Scientist: This site mixes greasy leucines with acidic side chains, so a binder has to cover the former without stranding the latter away from water. The target is FlgA, a flagellar basal body P-ring formation protein from Sphaerotilaceae, and the binder is a nanobody.

Target: MRWIPLLLSSVLAGPALGAPASLDEQVLDFTRRALLDQAQHSGLLAPEVRLSLPAARAERPPCPAGWDISTEDLSRLLRLHVVARCADGRTPAQDYLLRGALSADVLVVLRGVQPGQALADADVELQHRDVSVLPDAVSSLAAVAELVPRASLRPGQVLQQRLLQPQLLVRRGEAVRIVANRDGIEVQASGEALDSGARGATVKVRNANSGRVIAARVIEAGVVEPAELPAR

Starting nanobody: QVQLVESGGGVVQPGRSLRLSCAASGFISSKYLMGWYRQAPGKQRELVAYIIIRDGSTRYADSVKGRFTISRDNSKNTMYLQMNSLKPEDTAVYYCARRSISSDNWQYWGQGTQVTVSS

Structure prediction before any mutation:
């Protein structure tokens, strides 16, 4: 005769809803995710976050309705203020002061680079570094395209955007070509730059033939185009 | 022209292992990263692991840490992904890719190799 044995299902002996994470754990998880997301948006490779809570405090009140966790500012990793508010609207808000550290694979200078010298692949390498107080560290040269050092870079320095400035394509006193395109015809003139400028900057240029000073926009090394004058 | 060719995919039972290979044609200098991505049906590509060519440093997604190992054989210009303790959620097309430190994006991709983990 057919006997259908009732299969004994391995039902996990946990609670029906599972034990919720403590508020401390929820705050740490929230803050960790927020910092990692920010680091990824900044283009950092392999970001790692470490968080710590200060020494033990009084127990937090229960909030069966659930905690709403937020922070106003993630920029100060050494003093992160995070607030938890209970959905019941009557439990007092819980304030957290966290200490965080951020590390990532970032570019580090391998050899000295002079002011104004373009950065090349051979000048840098990826290293895992603590960047907690280096918010403008970069993981690629694309993040600093067309920038050059303001001052000499030393081996071992983390490459940061604040160490860099736009590359000058036109220098004061330099001969330049003034290029205009009118009705599909390119017209060129010689001039002298009266100001220095990077790509897109407006500089004063003296036309070599007329002696007239015009405003011109830098379009590439030694090349400018007349800037449009505003209507008067 | 750089080409990347994956191999070693297949159908395996949960708990088993596979080893993927990525053969690169052309020069891979110390300035590059090599990595593995995967794409499950209906999902976006996700990074699985990468290796920094200069010093051999490795990075892993949390979902694969402790189970997967990326490595490289410089003499054969080949990258490997050793996948242990495979789970059904590892089912995906696996792609190898290459990036340089001069770019924010992975520039070269293989054709992909299917990995299916099912009983």
């Amino acid at each position: 005769m057919r006997w259908i044995p009732l299969l004994l299902s391995s039902v996990l002996a946990g609670p029906a809803l599972g034990a919720p994470a403590s508020l401390d754990e929820q705050v740490l998880d929230f803050t960790r995710r927020a910092l990692l997301d920010q680091a990824q948006h900044s283009g950092l490779l392999a970001p790692e976050v470490r968080l710590s809570l200060p020494a033990a405090r009084a127990e937090r009140p229960p909030c069966p309705a659930g905690w709403d966790i937020s922070t106003e500012d993630l920029s100060r990793l050494l003093r992160l203020h995070v607030v938890a508010r209970c959905a019941d609207g009557r439990t007092p808000a819980q304030d957290y002061l966290l200490r965080g550290a951020l590390s990532a694979d970032v570019l580090v200078v391998l050899r000295g680079v002079q002011p104004g010298q373009a950065l090349a692949d051979a000048d840098v390498e990826l290293q895992h570094r603590d960047v907690s107080v280096l918010p403008d560290a970069v993981s690629s040269l694309a993040a600093v395209a067309e920038l050059v050092p303001r001052a000499s870079l030393r081996p071992g320095q983390v490459l940061q955007q604040r160490l860099l400035q736009p590359q000058l394509l036109v220098r004061r006193g330099e001969a330049v070509r003034i290029v205009a395109n009118r009705d599909g015809i390119e017209v060129q003139a010689s001039g002298e730059a009266l100001d220095s400028g990077a790509r897109g900057a407006t500089v004063k240029v003296r036309n070599a033939n007329s002696g007239r000073v015009i405003a011109a926009r830098v379009i590439e090394a030694g090349v400018v185009e007349p800037a449009e004058l505003p209507a008067r | 022209q750089v080409q990347l060719v994956e191999s070693g995919g297949g159908v395996v039972q949960p708990g088993r292992s596979l080893r993927l290979s990525c053969a690169a044609s052309g020069f891979i200098s110390s300035k590059y990263l090599m990595g593995w991505y995967r794409q499950a049906p209906g999902k976006q590509r996700e990074l699985v692991a990468y290796i920094i060519i200069r010093d051999g440093s490795t990075r892993y997604a949390d979902s694969v840490k402790g189970r997967f190992t990326i490595s490289r054989d410089n003499s054969k210009n080949t990258m490997y992904l050793q996948m242990n303790s495979l789970k059904p959620e590892d089912t995906a097309v696996y792609y190898c890719a290459r990036r340089s430190i001069s770019s924010d994006n992975w520039q070269y991709w293989g054709q992909g190799t299917q990995v299916t983990v099912s009983s």

Colleague: Every structure and binding outcome here is a computed prediction, with no measurement behind it. Numbering runs sequentially along each chain, not by an antibody scheme. All substitutions are in the binder, and each round is compared with the running best.

Scientist: The first round is R59L+D104Y, in binding loops CDR2 and CDR3. The starting nanobody has no reliable placement on FlgA, so neither old residue has assignable contacts. Would you expect the pair to help it engage?

Colleague: No, it should hinder engagement. The variant isn't reliably placed either, so contacts can't say why.

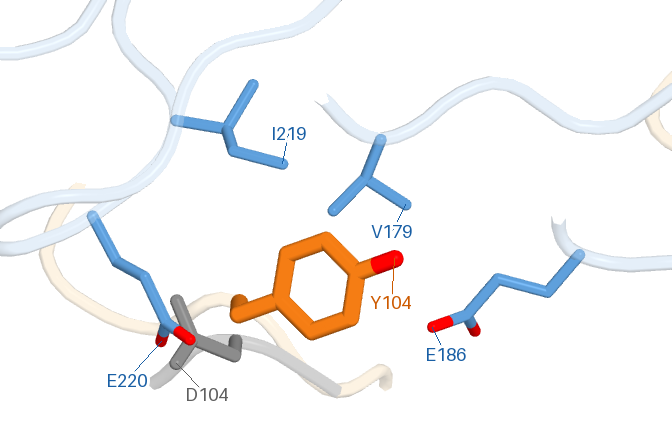
D104Y near target V179, E186, I219 and E220, with the old binder laid onto the new pose, the old side chain gray, the new one orange and target residues blue. These views use one predicted model apiece and draw its polar contacts as dashes; only those that persist from model to model count as bonds in the text.

Scientist: Back on the starting sequence, with no known contacts to lose, is binding tighter or looser after K31S+R59Y?

Colleague: Looser, in the prediction. The placement stays uncertain, and the two effects can't be separated.

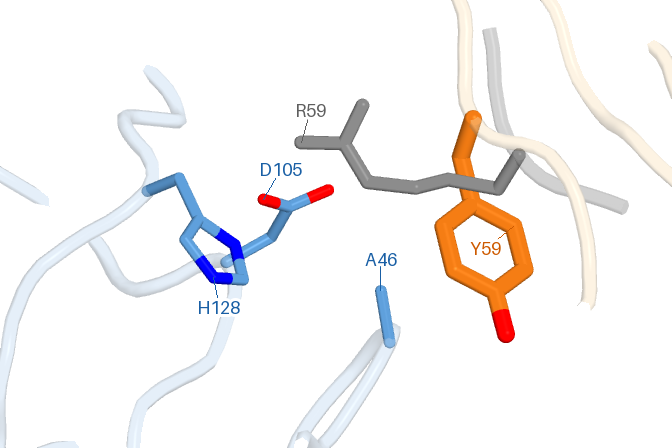
R59Y with target A46, D105 and H128.

Scientist: R54, in CDR2, has no assignable partner yet. Could R54G cost the binder some grip?

Colleague: Yes, the predicted grip loosens. Glycine removes a positive charge and frees the backbone, but there is no dependable structure to show which matters.

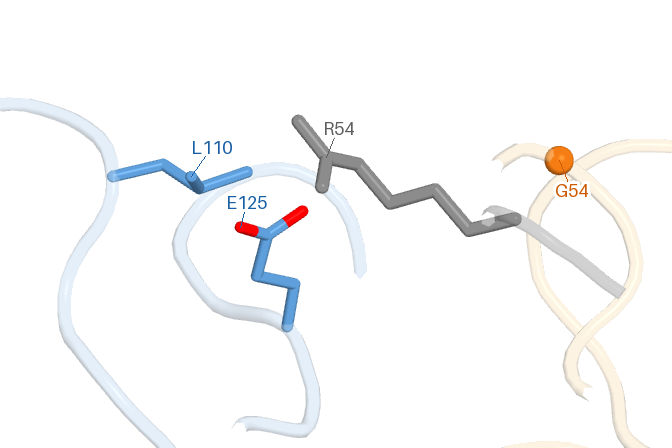
R54G with target L110 and E125.

Scientist: Would you expect R54G+D104A, again replacing residues without assignable contacts, to help engagement?

Colleague: No, it should hinder it. Removing a negative charge along with the positive one still gives no clear docking, and the starting design remains the running best.

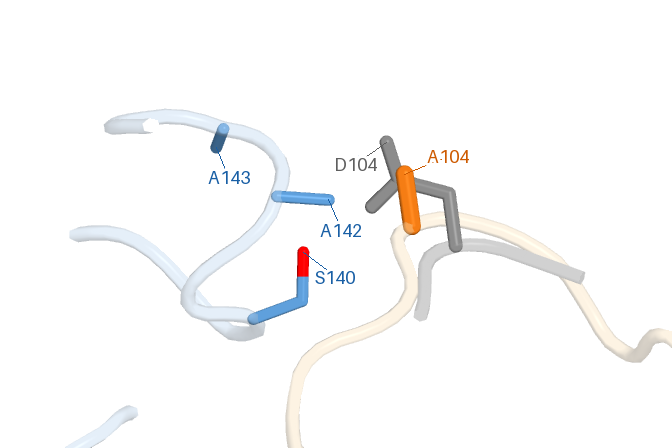
D104A with target S140, A142 and A143.

Scientist: S30D+S57A replaces serines in CDR1 and CDR2, neither with a known partner. Tighter or looser?

Colleague: Tighter, as modelled, and this becomes the running best. The binder now has a definite placement, though neither D30 nor A57 touches the target steadily. The benefit may come through loop shape, from either substitution or both.

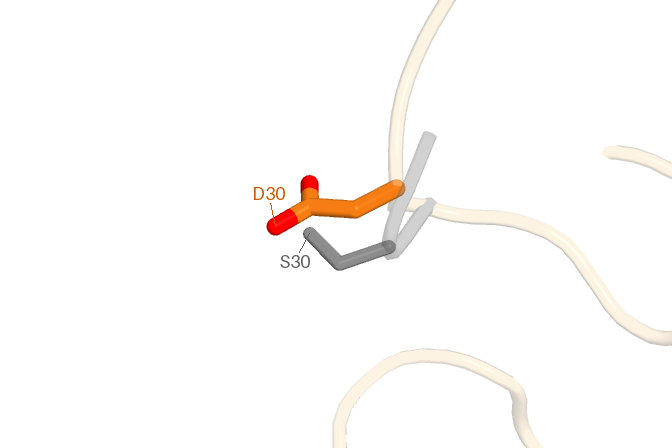
S30D, with no target residue close enough to draw.

Scientist: In that design, binder R59 rests against target A46 and D105. Could R59K cost some grip?

Colleague: Yes, the predicted grip loosens greatly, and the placement becomes uncertain again. Lysine keeps the charge, so I infer that arginine's reach or its flat, hydrogen-bonding guanidinium group matters here.

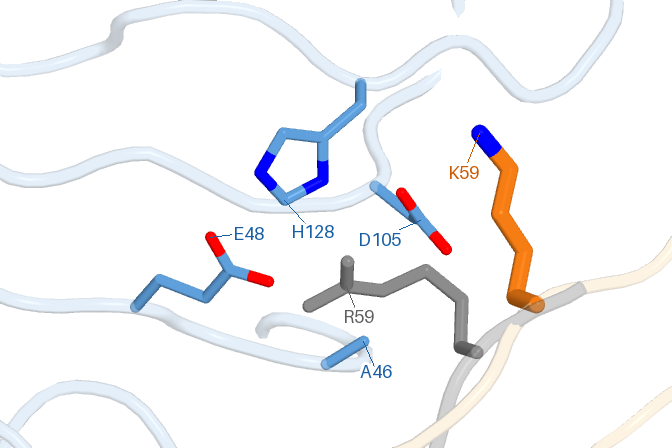
R59K with target A46, E48, D105 and H128.

Scientist: In CDR3, I101 nestles against target L107, D121, V124 and L126, with a backbone-to-backbone hydrogen bond to L141. Binder S102 hydrogen-bonds to target D121. Would you expect I101V+S102N to help?

Colleague: No, it should hinder engagement severely. No trustworthy docking remains. Valine may underfill that largely hydrophobic patch, or asparagine may not fit where serine does.

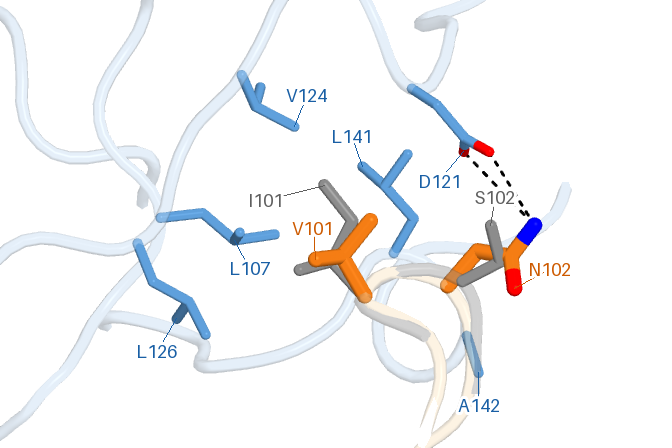
I101V+S102N with target L107, D121, V124, L126, L141 and A142.

Scientist: Binder K31 lies against target D121 and hydrogen-bonds to the backbone of V124, while binder D104 hydrogen-bonds to target S140. Tighter or looser after K31V+D104Y?

Colleague: Much looser, by prediction, with no settled placement. Valine's side chain can't donate lysine's hydrogen bond, and tyrosine is far bulkier than aspartate. Either could be responsible.

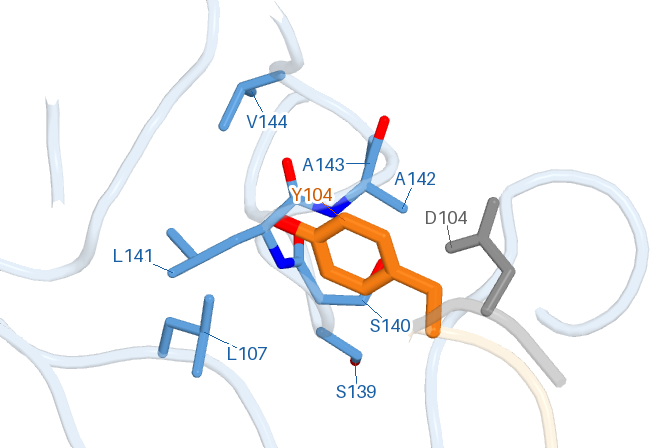
D104Y, with the variant laid onto the earlier design's pose, near target L107 and S139 through V144.

Scientist: In the running best, R54 lies along target E125 and forms a salt bridge with it. Could R54G cost grip in this setting?

Colleague: Yes, the computed grip loosens, and the docking becomes unclear. Glycine has nothing to offer the glutamate, so the lost charge pair is a likely cause.

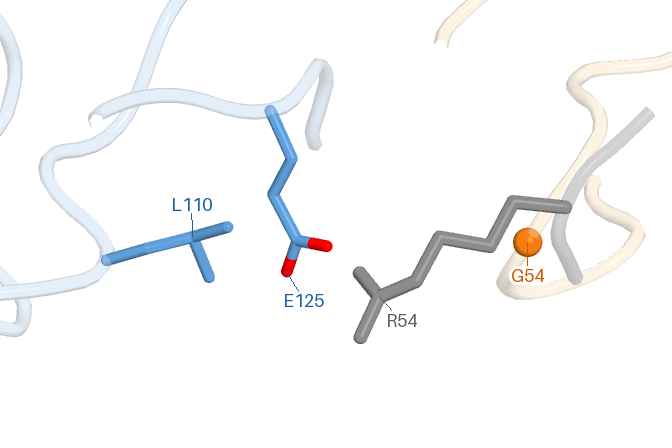
R54G with target L110 and E125.

Scientist: Y32, in CDR1, makes no lasting contact with the target. Would you expect Y32S to help engagement?

Colleague: Yes, it should help greatly, and it joins S30D+S57A in the running best. S32 makes no lasting contact either, so direct interactions don't explain the gain. Perhaps removing the bulky ring lets the loops settle more favorably.

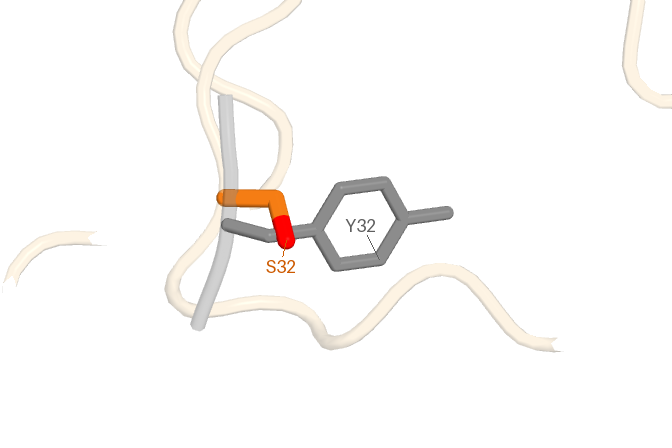
Y32S, with no target residue near enough to show.

Scientist: S100 and N105, in CDR3, also lack steady target partners. Tighter or looser after S100T+N105V?

Colleague: Tighter, in the prediction, and both carry forward. Neither new residue holds a target contact, but binder I52 now meets target L126, and binder S102 gains a backbone-to-backbone hydrogen bond with target A142. Threonine and valine both branch close to the backbone, so one or both may steady the loop.

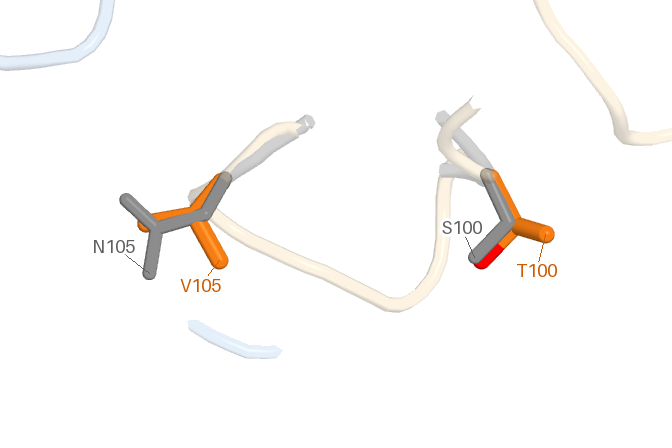
S100T+N105V, with no target residue close enough to draw.

Scientist: Binder L33 touches target L126, and binder R54 still pairs with target E125. Could L33D+R54S cost some grip?

Colleague: Yes, the modelled grip loosens sharply, leaving no reliable placement. Aspartate would put a charge against a leucine on an already acidic surface, and serine can't keep the salt bridge. Both plausibly contribute.

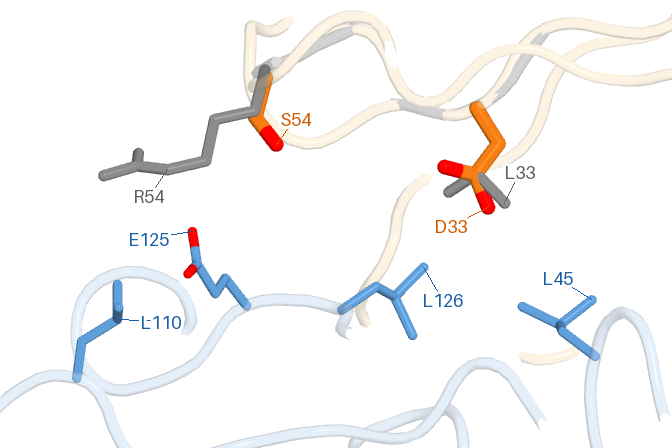
L33D+R54S, with the variant laid onto the earlier design's pose, near target L45, L110, E125 and L126.

Scientist: Would you expect R54G alone to help the present running best, where that arginine bridges to target E125?

Colleague: No, it should hinder engagement badly. The binder still docks, but G54 has no steady partner. Binder K31 loses a hydrogen bond to the backbone of target D121, binder Y50 leaves target L45 and A46, and binder D62 comes close to the like-charged target E48. That suggests the salt bridge helps orient the whole nanobody.

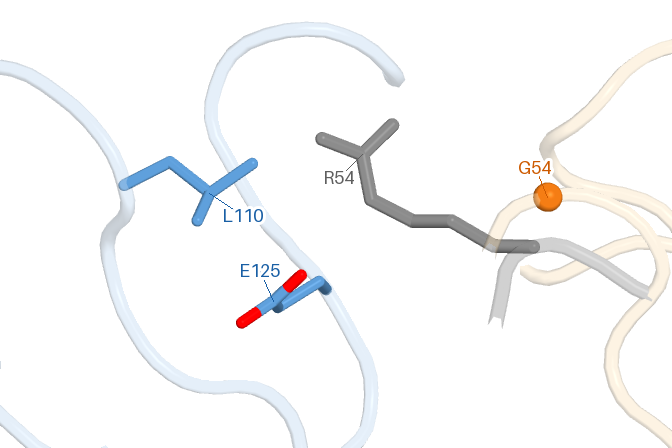
R54G with target L110 and E125.

Scientist: Binder I52 sits against target L126, and binder D104 against target A142. Tighter or looser after I52K+D104Y?

Colleague: Far looser, as computed, and the docking is no longer dependable. Lysine would bring a charge to a hydrophobic contact, and tyrosine may crowd its neighbors. Every round containing D104Y fares worse, but it never appears alone, so its share is unknown.

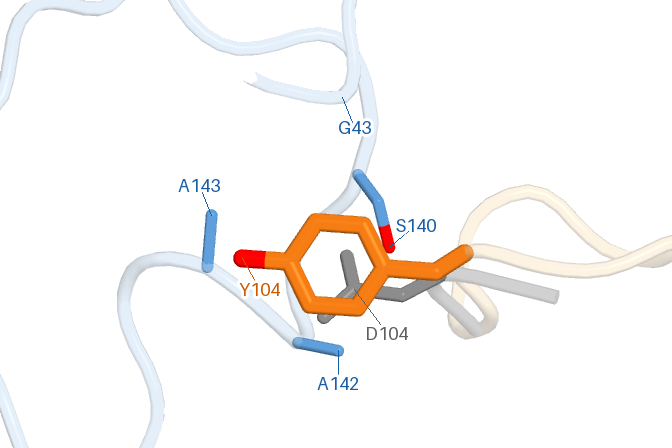
D104Y with target G43, S140, A142 and A143.

Scientist: Which design comes out best overall?

Colleague: The one carrying S30D+Y32S+S57A+S100T+N105V. It is predicted to bind far better than the start, with moderate confidence in its interface.

Its sequence: QVQLVESGGGVVQPGRSLRLSCAASGFISDKSLMGWYRQAPGKQRELVAYIIIRDGATRYADSVKGRFTISRDNSKNTMYLQMNSLKPEDTAVYYCARRTISSDVWQYWGQGTQVTVSS

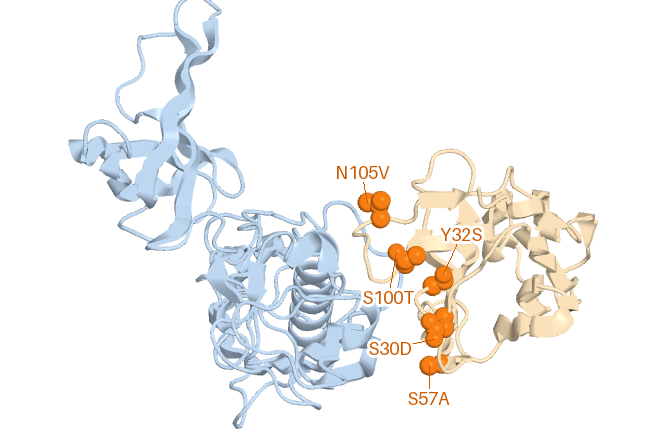
The whole final complex, with the target pale blue, the binder pale orange and side chains that differ from the start as orange spheres.

Scientist: So what does this target want from a binder?

Colleague: The predictions favor hydrophobic side chains over its leucines. Binder L33, I52 and I101 gather around target L126, with I101 also reaching target L107, while binder Y50 and R99 cover target L45.

They also favor positive charges and hydrogen-bond donors at its acids. Binder R54 pairs with target E125, and binder R59 with target D105, which also hydrogen-bonds to binder Y50. Binder K31 bonds to the backbone of target D121 and V124, and the binder's small S102 to D121. The backbone of binder I101 and S102 pairs with that of target L141 and A142, and binder D104 rests on A142.

The clearest things to avoid are glycine at 54 and even the conservative lysine at 59, since each fares worse alone. Paired substitutions argue more tentatively against charges at 33 or 52, a smaller side chain at 101, a larger one at 102 or 104, and losing K31. The predictions favor keeping those contact residues and adjusting their loop neighbors, since every retained substitution lies at a position with no steady target contact.